The target is the bifunctional transcriptional activator/DNA repair enzyme AdaA from Paenibacillaceae, possibly a single domain of it.

Target sequence: MDTELFDKVYESIVNRQPTYDGIYYTGVKTTKIVCRPSCRARTPKRENITLYPNLKSAIRDGFRPCKRCKPETPGTLNPDAMLAAQVDAIISANYTSALTLSSLADQLAISPYHLQRTYKRVTDRTPIERLHQVRLKEAKFLLADRKLTISGIALSVGYKHASHFAVWFREQTGLSPTAYRAAIQSNAESRTD

Starting minibinder sequence: SNFFKEGTAIMQQFREADGDKRIQRRLYRELQRLLRRAQRAGNKASVIWIKLFMEIVQNAIAQ

Co-folded model of the target and the binder:
């Protein structure tokens, strides 16, 4: 399996998200049990799992189905997991734009109420919280470049006004963008010297 | 065109194929065609969505 794809699936296992349920199966080497990625019975370490693209392959390798998550139970792809992945794709493509719950729901042809409830059930986050996470990750990355202005970074992550970005960033991190930049620079100099 | 619906339908067939490599290669070609349509449409979200499925199918073929 490609390392990048393995990392994405492993993240879903750690977070107990059903994103890859019905697509991949988690062979836990230490127990010889095969689970759904979203199984709540345990959180295996990265080095202790093998990912299978079908249940038959895991069984052939000597794994037995988990009695708690019952990965052998037949069914269609999980439509709620597919919806969550679609929301994530829209957010990844458009996080610099004014995305709202209503605009996301319109693109998916679903009510805002059903979108929010379903996405939160699958991911433990609202769509707007996920948007904030994506913007925050990008803002932190850009803040590491001291040549970029706070105003420029605000625009790059979808905020028209640096003051609103600064308030939001402080709400998310506990630090202003300027203080955050200073803190990551100080830590980098301490570690590399 | 609803690329999310088309991609999901292809992935349902992938699950139903249950490891049949010949079917998986056909579905990969269908995803490639869908990707080109989404790219021509400028639908960035659908491109991300389709590429996720292509990655999954390609890894299954390579096993």

Every structure and every change in binding described here is computed, and none has been checked by experiment.

## Variant 1: position 49

In comparison to the starting design, the binder carrying phenylalanine in place of Trp49 shows a predicted gain in affinity. The tryptophan, on the binder's third helix, rests against target Gln86 and Ala89, whereas the smaller ring meets Ala85 and Gln86. Binder Gln12 also gains a hydrogen bond to the backbone of target Gly75, so a more compact ring may help the whole binder settle. This variant becomes the incumbent, the design on which further edits are made.

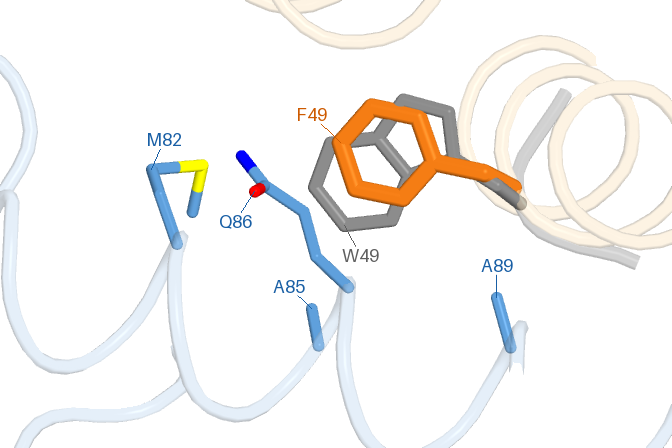
Phenylalanine (orange) in place of Trp49 (gray), with target Met82, Ala85, Gln86 and Ala89 in blue. Here and below, any dashes link polar atoms that lie close in one sampled model; the description keeps to bonds found in a majority of the models.

## Variant 2: position 53

As I read the prediction, aspartate in place of Phe53 is a large loss for binding. This third-helix phenylalanine only grazes target Met82, yet with aspartate the binder cannot be placed reliably. So light a contact hardly explains the loss, though a charge may be costly in nonpolar surroundings. The incumbent stays.

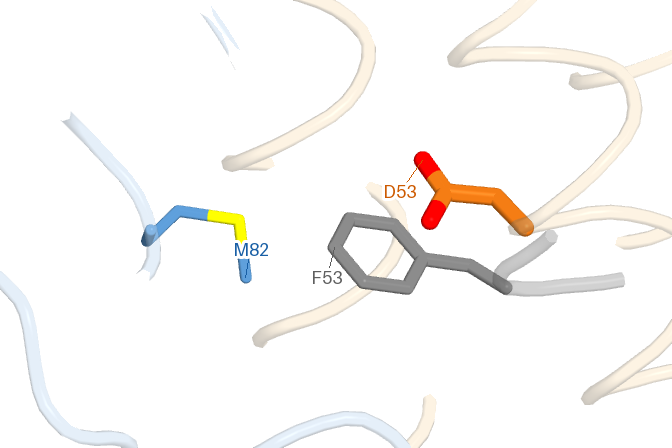
Aspartate in place of Phe53, with target Met82.

## Variant 3: position 48

With tyrosine in place of Ile48, predicted affinity comes out behind the incumbent's. From the third helix, isoleucine covers target Ala89, Ser92 and Ala93, while tyrosine lets go of Ala93. These small residues probably form a shallow surface better matched to a short, branched side chain than to a ring. Ile48 is kept.

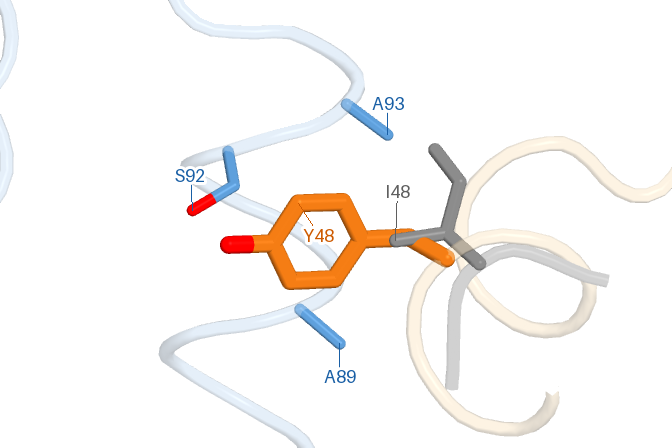
Tyrosine in place of Ile48, with target Ala89, Ser92 and Ala93.

## Variant 4: position 14

Compared with the incumbent, the binder carrying histidine in place of Phe14 shows about the same predicted affinity. The first-helix phenylalanine just brushes target Ile23 and Pro53, and histidine finds no lasting partner. Binder Gln12 also loses its hydrogen bond to target Gly75. The ring seems to add little in this pose, and the edit is not carried forward.

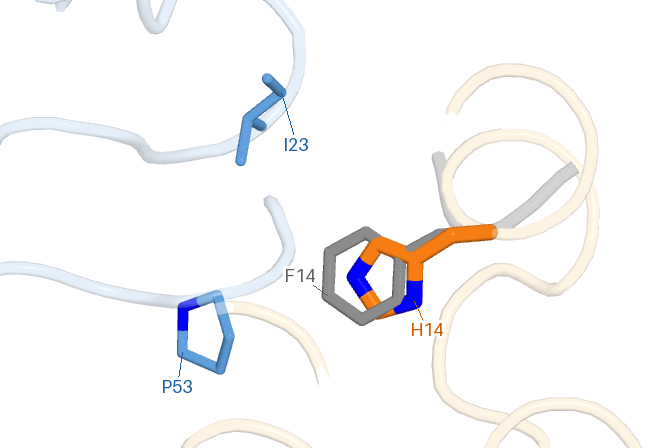
Histidine in place of Phe14, with target Ile23 and Pro53.

## Variant 5: positions 4 and 60

I read tyrosine in place of Phe4, together with serine in place of Ala60, as a large predicted loss. Binder Phe4, on the first helix, nestles against target Gln86, Ile90 and Leu108. Tyrosine keeps these partners, adding Gln107 and a backbone hydrogen bond with Gln86, while the third-helix serine gives up alanine's contact with target Pro53. The binder shifts, and its Gln12 parts from target Gly75 and Thr76. Either edit could be responsible, and both are dropped.

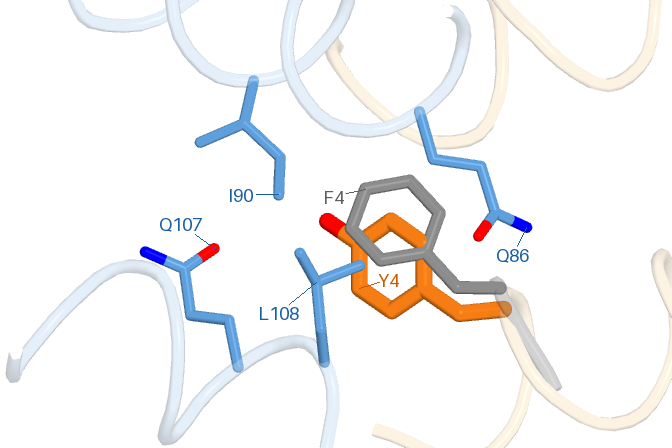
Tyrosine in place of Phe4, with target Gln86, Ile90, Gln107 and Leu108, the old binder overlaid on the new pose.

## Variant 6: positions 4 and 18

With leucine in place of Phe4 and glycine in place of Asp18, modelled affinity falls far behind the incumbent's. Beforehand, the ring meets target Gln86, Ile90 and Leu108, and the aspartate, in a binder loop, touches target Lys56. Afterwards, no dependable pose emerges. Leucine may fill the ring's space poorly, but the paired edits leave the cause open. Neither is kept.

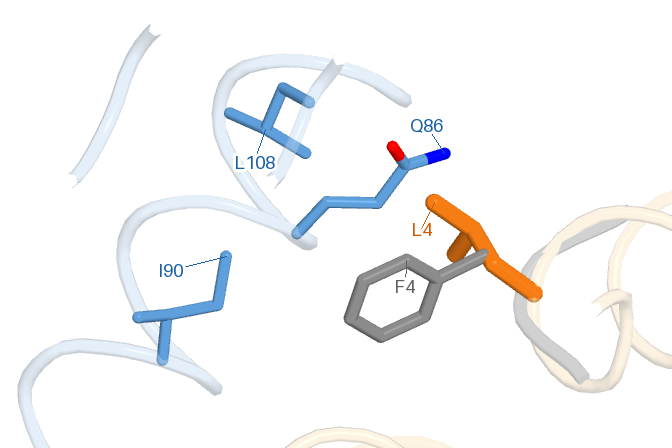
Leucine in place of Phe4, overlaid on the earlier pose, with target Gln86, Ile90 and Leu108.

## Variant 7: position 4

Relative to the incumbent, the binder carrying glutamine in place of Phe4 shows a large loss of predicted affinity. The ring's packing gives way to an uncertain pose. This edit stands alone, so it points directly at position 4: target Ile90 and Leu108 likely need a nonpolar partner, and an amide is a poor substitute. Phe4 remains.

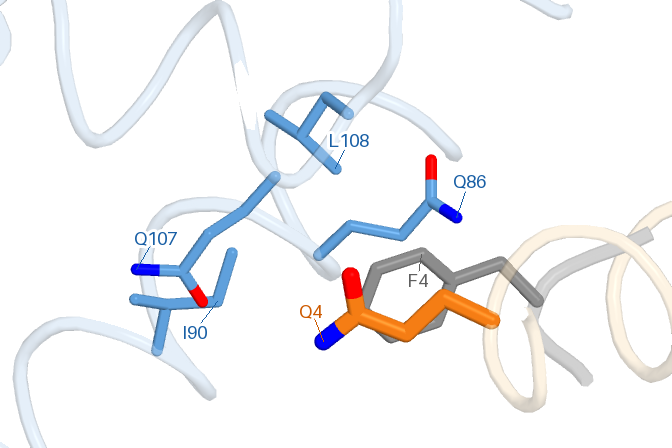
Glutamine in place of Phe4, with target Gln86, Ile90, Gln107 and Leu108.

## Variant 8: positions 12 and 15

As I see the prediction, arginine in place of Gln12 with glutamine in place of Arg15 is a non-event for binding. Both sit on the binder's first helix, facing target loops. Gln12 hydrogen-bonds to the backbone of target Gly75 and Leu77, while its replacement scarcely reaches Leu77. At position 15, arginine bonds to the target backbone at Gly75, and glutamine does so at Gly22, Gly75 and Leu77, also removing a positive charge near target Arg36. One position may make up for the other. The incumbent stands.

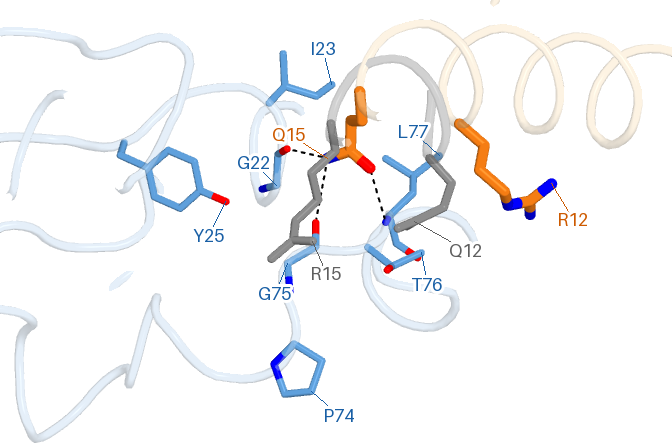
Arginine in place of Gln12 and glutamine in place of Arg15, with target residues including Gly22, Gly75, Thr76 and Leu77.

## Variant 9: position 48

The computed affinity of the variant with histidine in place of Ile48 comes out far behind the incumbent's. Histidine touches the same target residues as isoleucine, Ala89, Ser92 and Ala93, so the contacts alone do not explain the drop. Plausibly, the polar ring gives up water and gets little back from the alanine methyl groups. The edit is discarded.

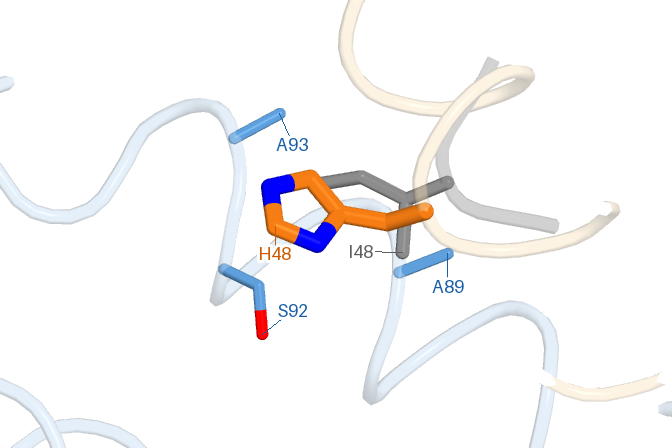
Histidine in place of Ile48, with target Ala89, Ser92 and Ala93.

## Variant 10: positions 15 and 48

Against the incumbent, the binder carrying glutamine in place of both Arg15 and Ile48 shows a large drop in expected affinity. Binder Gln48 hydrogen-bonds to target Ser92 but leaves Ala89. Binder Gln15 lies against target Gly75 and Thr76 without arginine's backbone bond, and binder Gln12 loses its bonds to that loop too. The new bond apparently cannot offset these losses, though the blame cannot be divided. Both edits are set aside.

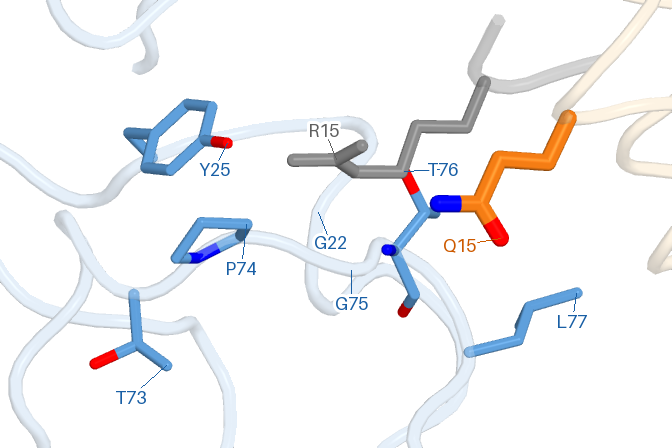
Glutamine in place of Arg15, with target residues including Gly22, Gly75, Thr76 and Leu77.

## Variant 11: position 48

I take phenylalanine in place of Ile48 to be a large loss for predicted binding. Isoleucine's fit over target Ala89, Ser92 and Ala93 is replaced by no convincing arrangement. Since phenylalanine is also nonpolar, shape appears to matter here as well as hydrophobicity. The incumbent is unchanged.

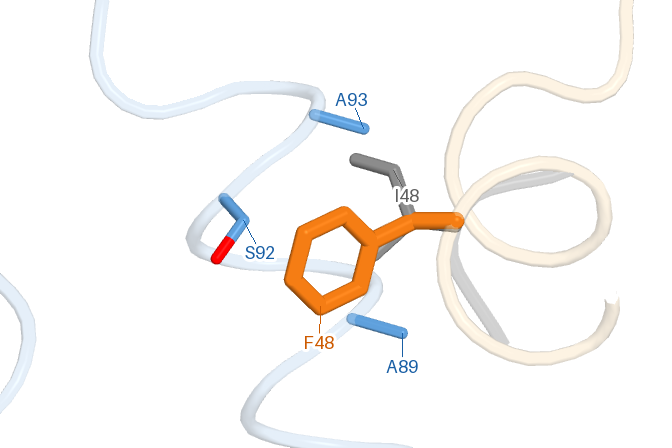
Phenylalanine in place of Ile48, overlaid on the earlier pose, with target Ala89, Ser92 and Ala93.

## Variant 12: positions 15 and 49

With leucine in place of Arg15 and aspartate in place of Phe49, predicted affinity trails the incumbent's by a wide margin. The binder has no well-defined placement. Leucine's side chain cannot reproduce arginine's hydrogen bond to target Gly75, and aspartate puts a charge where a ring covers target Ala85 and Gln86. Either could do the damage, and neither is retained.

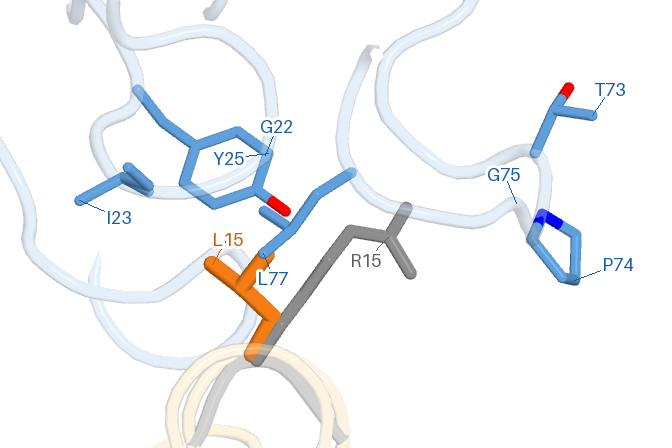
Leucine in place of Arg15, overlaid on the earlier pose, with target residues including Gly22, Gly75 and Leu77.

## Variant 13: positions 8 and 15

In comparison to the incumbent, the binder carrying asparagine in place of Thr8 and glutamine in place of Arg15 shows much weaker modelled affinity. On the first helix, position 8 trades packing against target Met82 for a hydrogen bond to Gln86, and position 15 moves its bond from the backbone of target Gly75 to Leu77. The pose shifts, and binder Gln12 loses its hold on that loop. The trade seems unfavorable, though neither edit is isolated. Both are dropped.

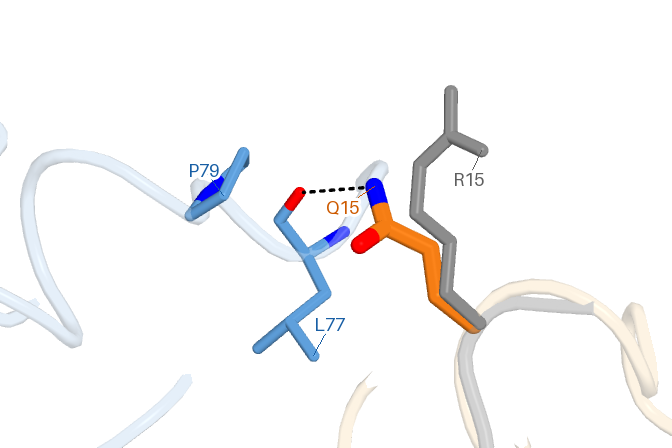
Glutamine in place of Arg15, with target Leu77 and Pro79, the old binder overlaid on the new pose.

## Variant 14: position 48

On my reading, asparagine in place of Ile48 is a large predicted loss. No trustworthy pose remains. Asparagine is close to isoleucine in size but polar, which suggests that compactness alone does not satisfy the surface around target Ala89 and Ala93. Ile48 stays.

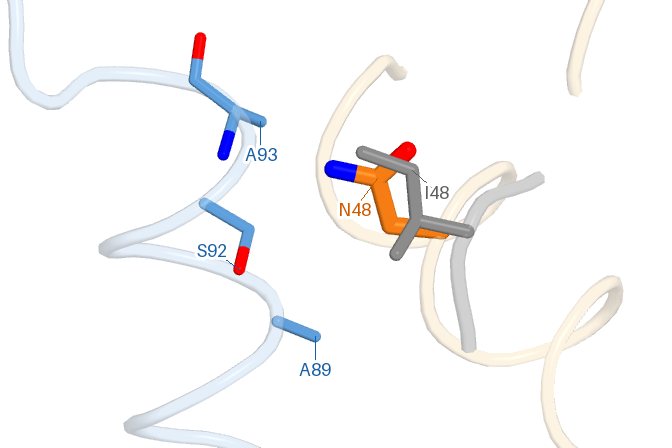
Asparagine in place of Ile48, with target Ala89, Ser92 and Ala93.

## Variant 15: position 49

Set against the incumbent, the variant with histidine in place of Phe49 comes out far behind in computed affinity. Histidine keeps the contact with target Gln86 but loses Ala85, and binder Gln12 no longer bonds to target Gly75. A smaller, more polar ring probably covers this part of the target helix poorly. Phe49 is retained.

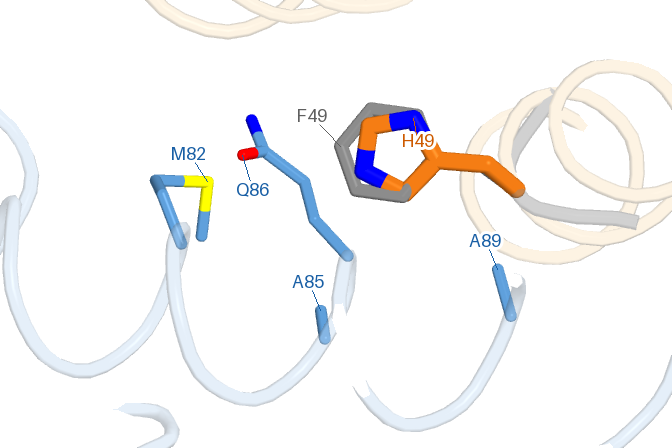
Histidine in place of Phe49, with target Met82, Ala85, Gln86 and Ala89.

## Variant 16: positions 18 and 53

Compared with the incumbent, the binder carrying glycine in place of Asp18 and leucine in place of Phe53 shows a gain in predicted affinity. Glycine gives up the loop's contact with target Lys56, and leucine, like the ring before it, only skims target Met82.

The explanation may lie in a shift of the whole binder. Its Met11 takes over from Thr8 against target Met82, its Thr8 hydrogen-bonds to target Gln86, and its Phe14 meets target Thr76, while its Gln12 releases target Gly75 and Thr76. Neither edit can be credited alone, and both pass into the new incumbent.

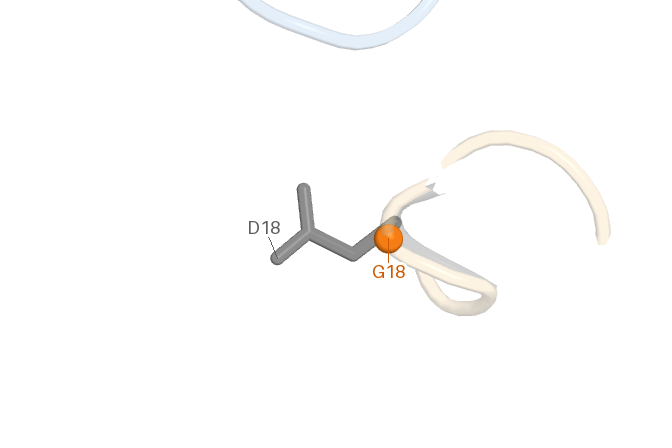
Glycine in place of Asp18, the old binder overlaid on the new pose, with no target residue near enough to draw.

## Variant 17: position 4

The way I see it, methionine in place of Phe4 leaves predicted binding about where it is. Methionine holds on to target Gln86 and Ile90 but not Leu108. Its flexible, nonpolar chain presumably covers enough of the patch to stand in for the ring. With no clear gain, the incumbent keeps Phe4.

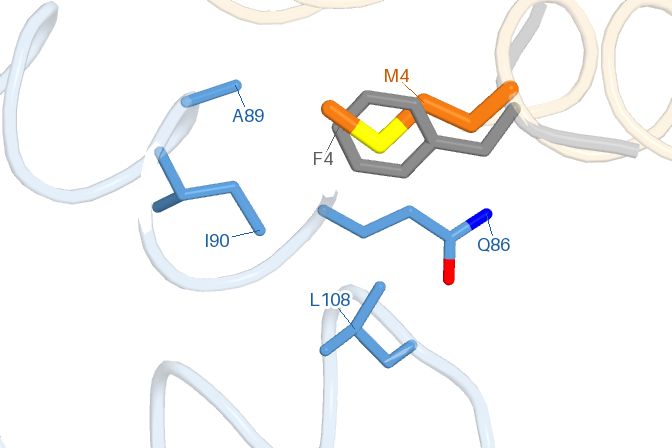
Methionine in place of Phe4, with target Gln86, Ala89, Ile90 and Leu108.

## Variant 18: positions 11 and 59

With valine in place of Met11 and isoleucine in place of Asn59, expected affinity comes out behind the incumbent's. The first-helix methionine lies against target Met82, whereas the shorter valine only grazes target Leu77. On the third helix, isoleucine exchanges asparagine's hydrogen bond to the backbone of target Gly22 for packing against Leu5, Tyr20 and Tyr24. The pose moves, separating binder Phe14 from target Thr76, and binder Ile56 from target Leu77. The new packing apparently fails to repay these losses, whichever edit causes them, and neither is adopted.

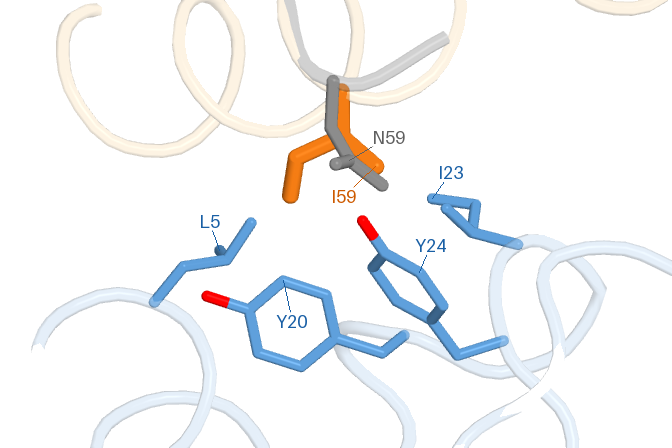
Isoleucine in place of Asn59, with target Leu5, Tyr20, Ile23 and Tyr24, the old binder overlaid on the new pose.

## The final design

The best design is variant 16, with glycine in place of Asp18, phenylalanine in place of Trp49 and leucine in place of Phe53. It is predicted to bind far better than the start, and its interface is modelled with confidence.

Final sequence: SNFFKEGTAIMQQFREAGGDKRIQRRLYRELQRLLRRAQRAGNKASVIFIKLLMEIVQNAIAQ

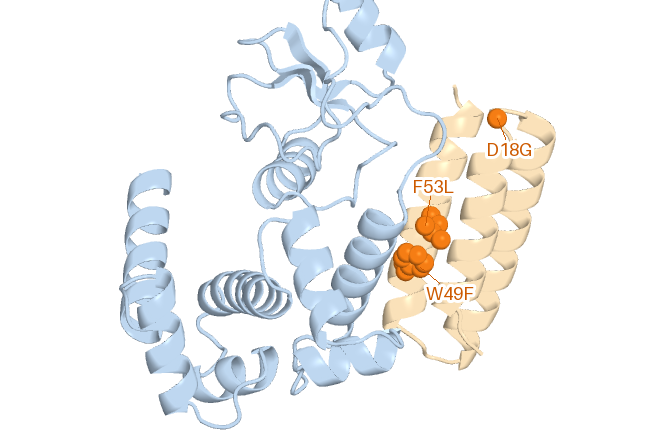
The final complex, with the target pale blue, the binder pale orange and side chains that differ from the start as orange spheres.

## What this target wants

The predictions favor well-fitted nonpolar side chains at binder positions 4, 48 and 49, set against the target's helical surface from Met82 to Ala93. Position 48 prefers isoleucine to every ring and polar group tried. Position 49 does best with phenylalanine, ahead of the bulkier tryptophan and far ahead of histidine. Position 4 accepts phenylalanine or, in the final design, methionine, but not glutamine. Leucine and tyrosine fare badly there, though each is seen only alongside another edit.

Around these anchors, the favored model sets binder Met11 against target Met82, with hydrogen bonds from binder Thr8 to target Gln86 and from binder Arg15 and Asn59 to the target backbone at Leu77 and Gly22. The loop contacts appear more negotiable, since they can rearrange without a predicted penalty. Binder Gly18 and Leu53 are favored as a pair, despite scarcely meeting the target.

The predictions argue against aspartate at position 53, polar side chains at the three anchors, and rings at position 48. They also caution against giving up nonpolar packing on the target helix merely to add a hydrogen bond.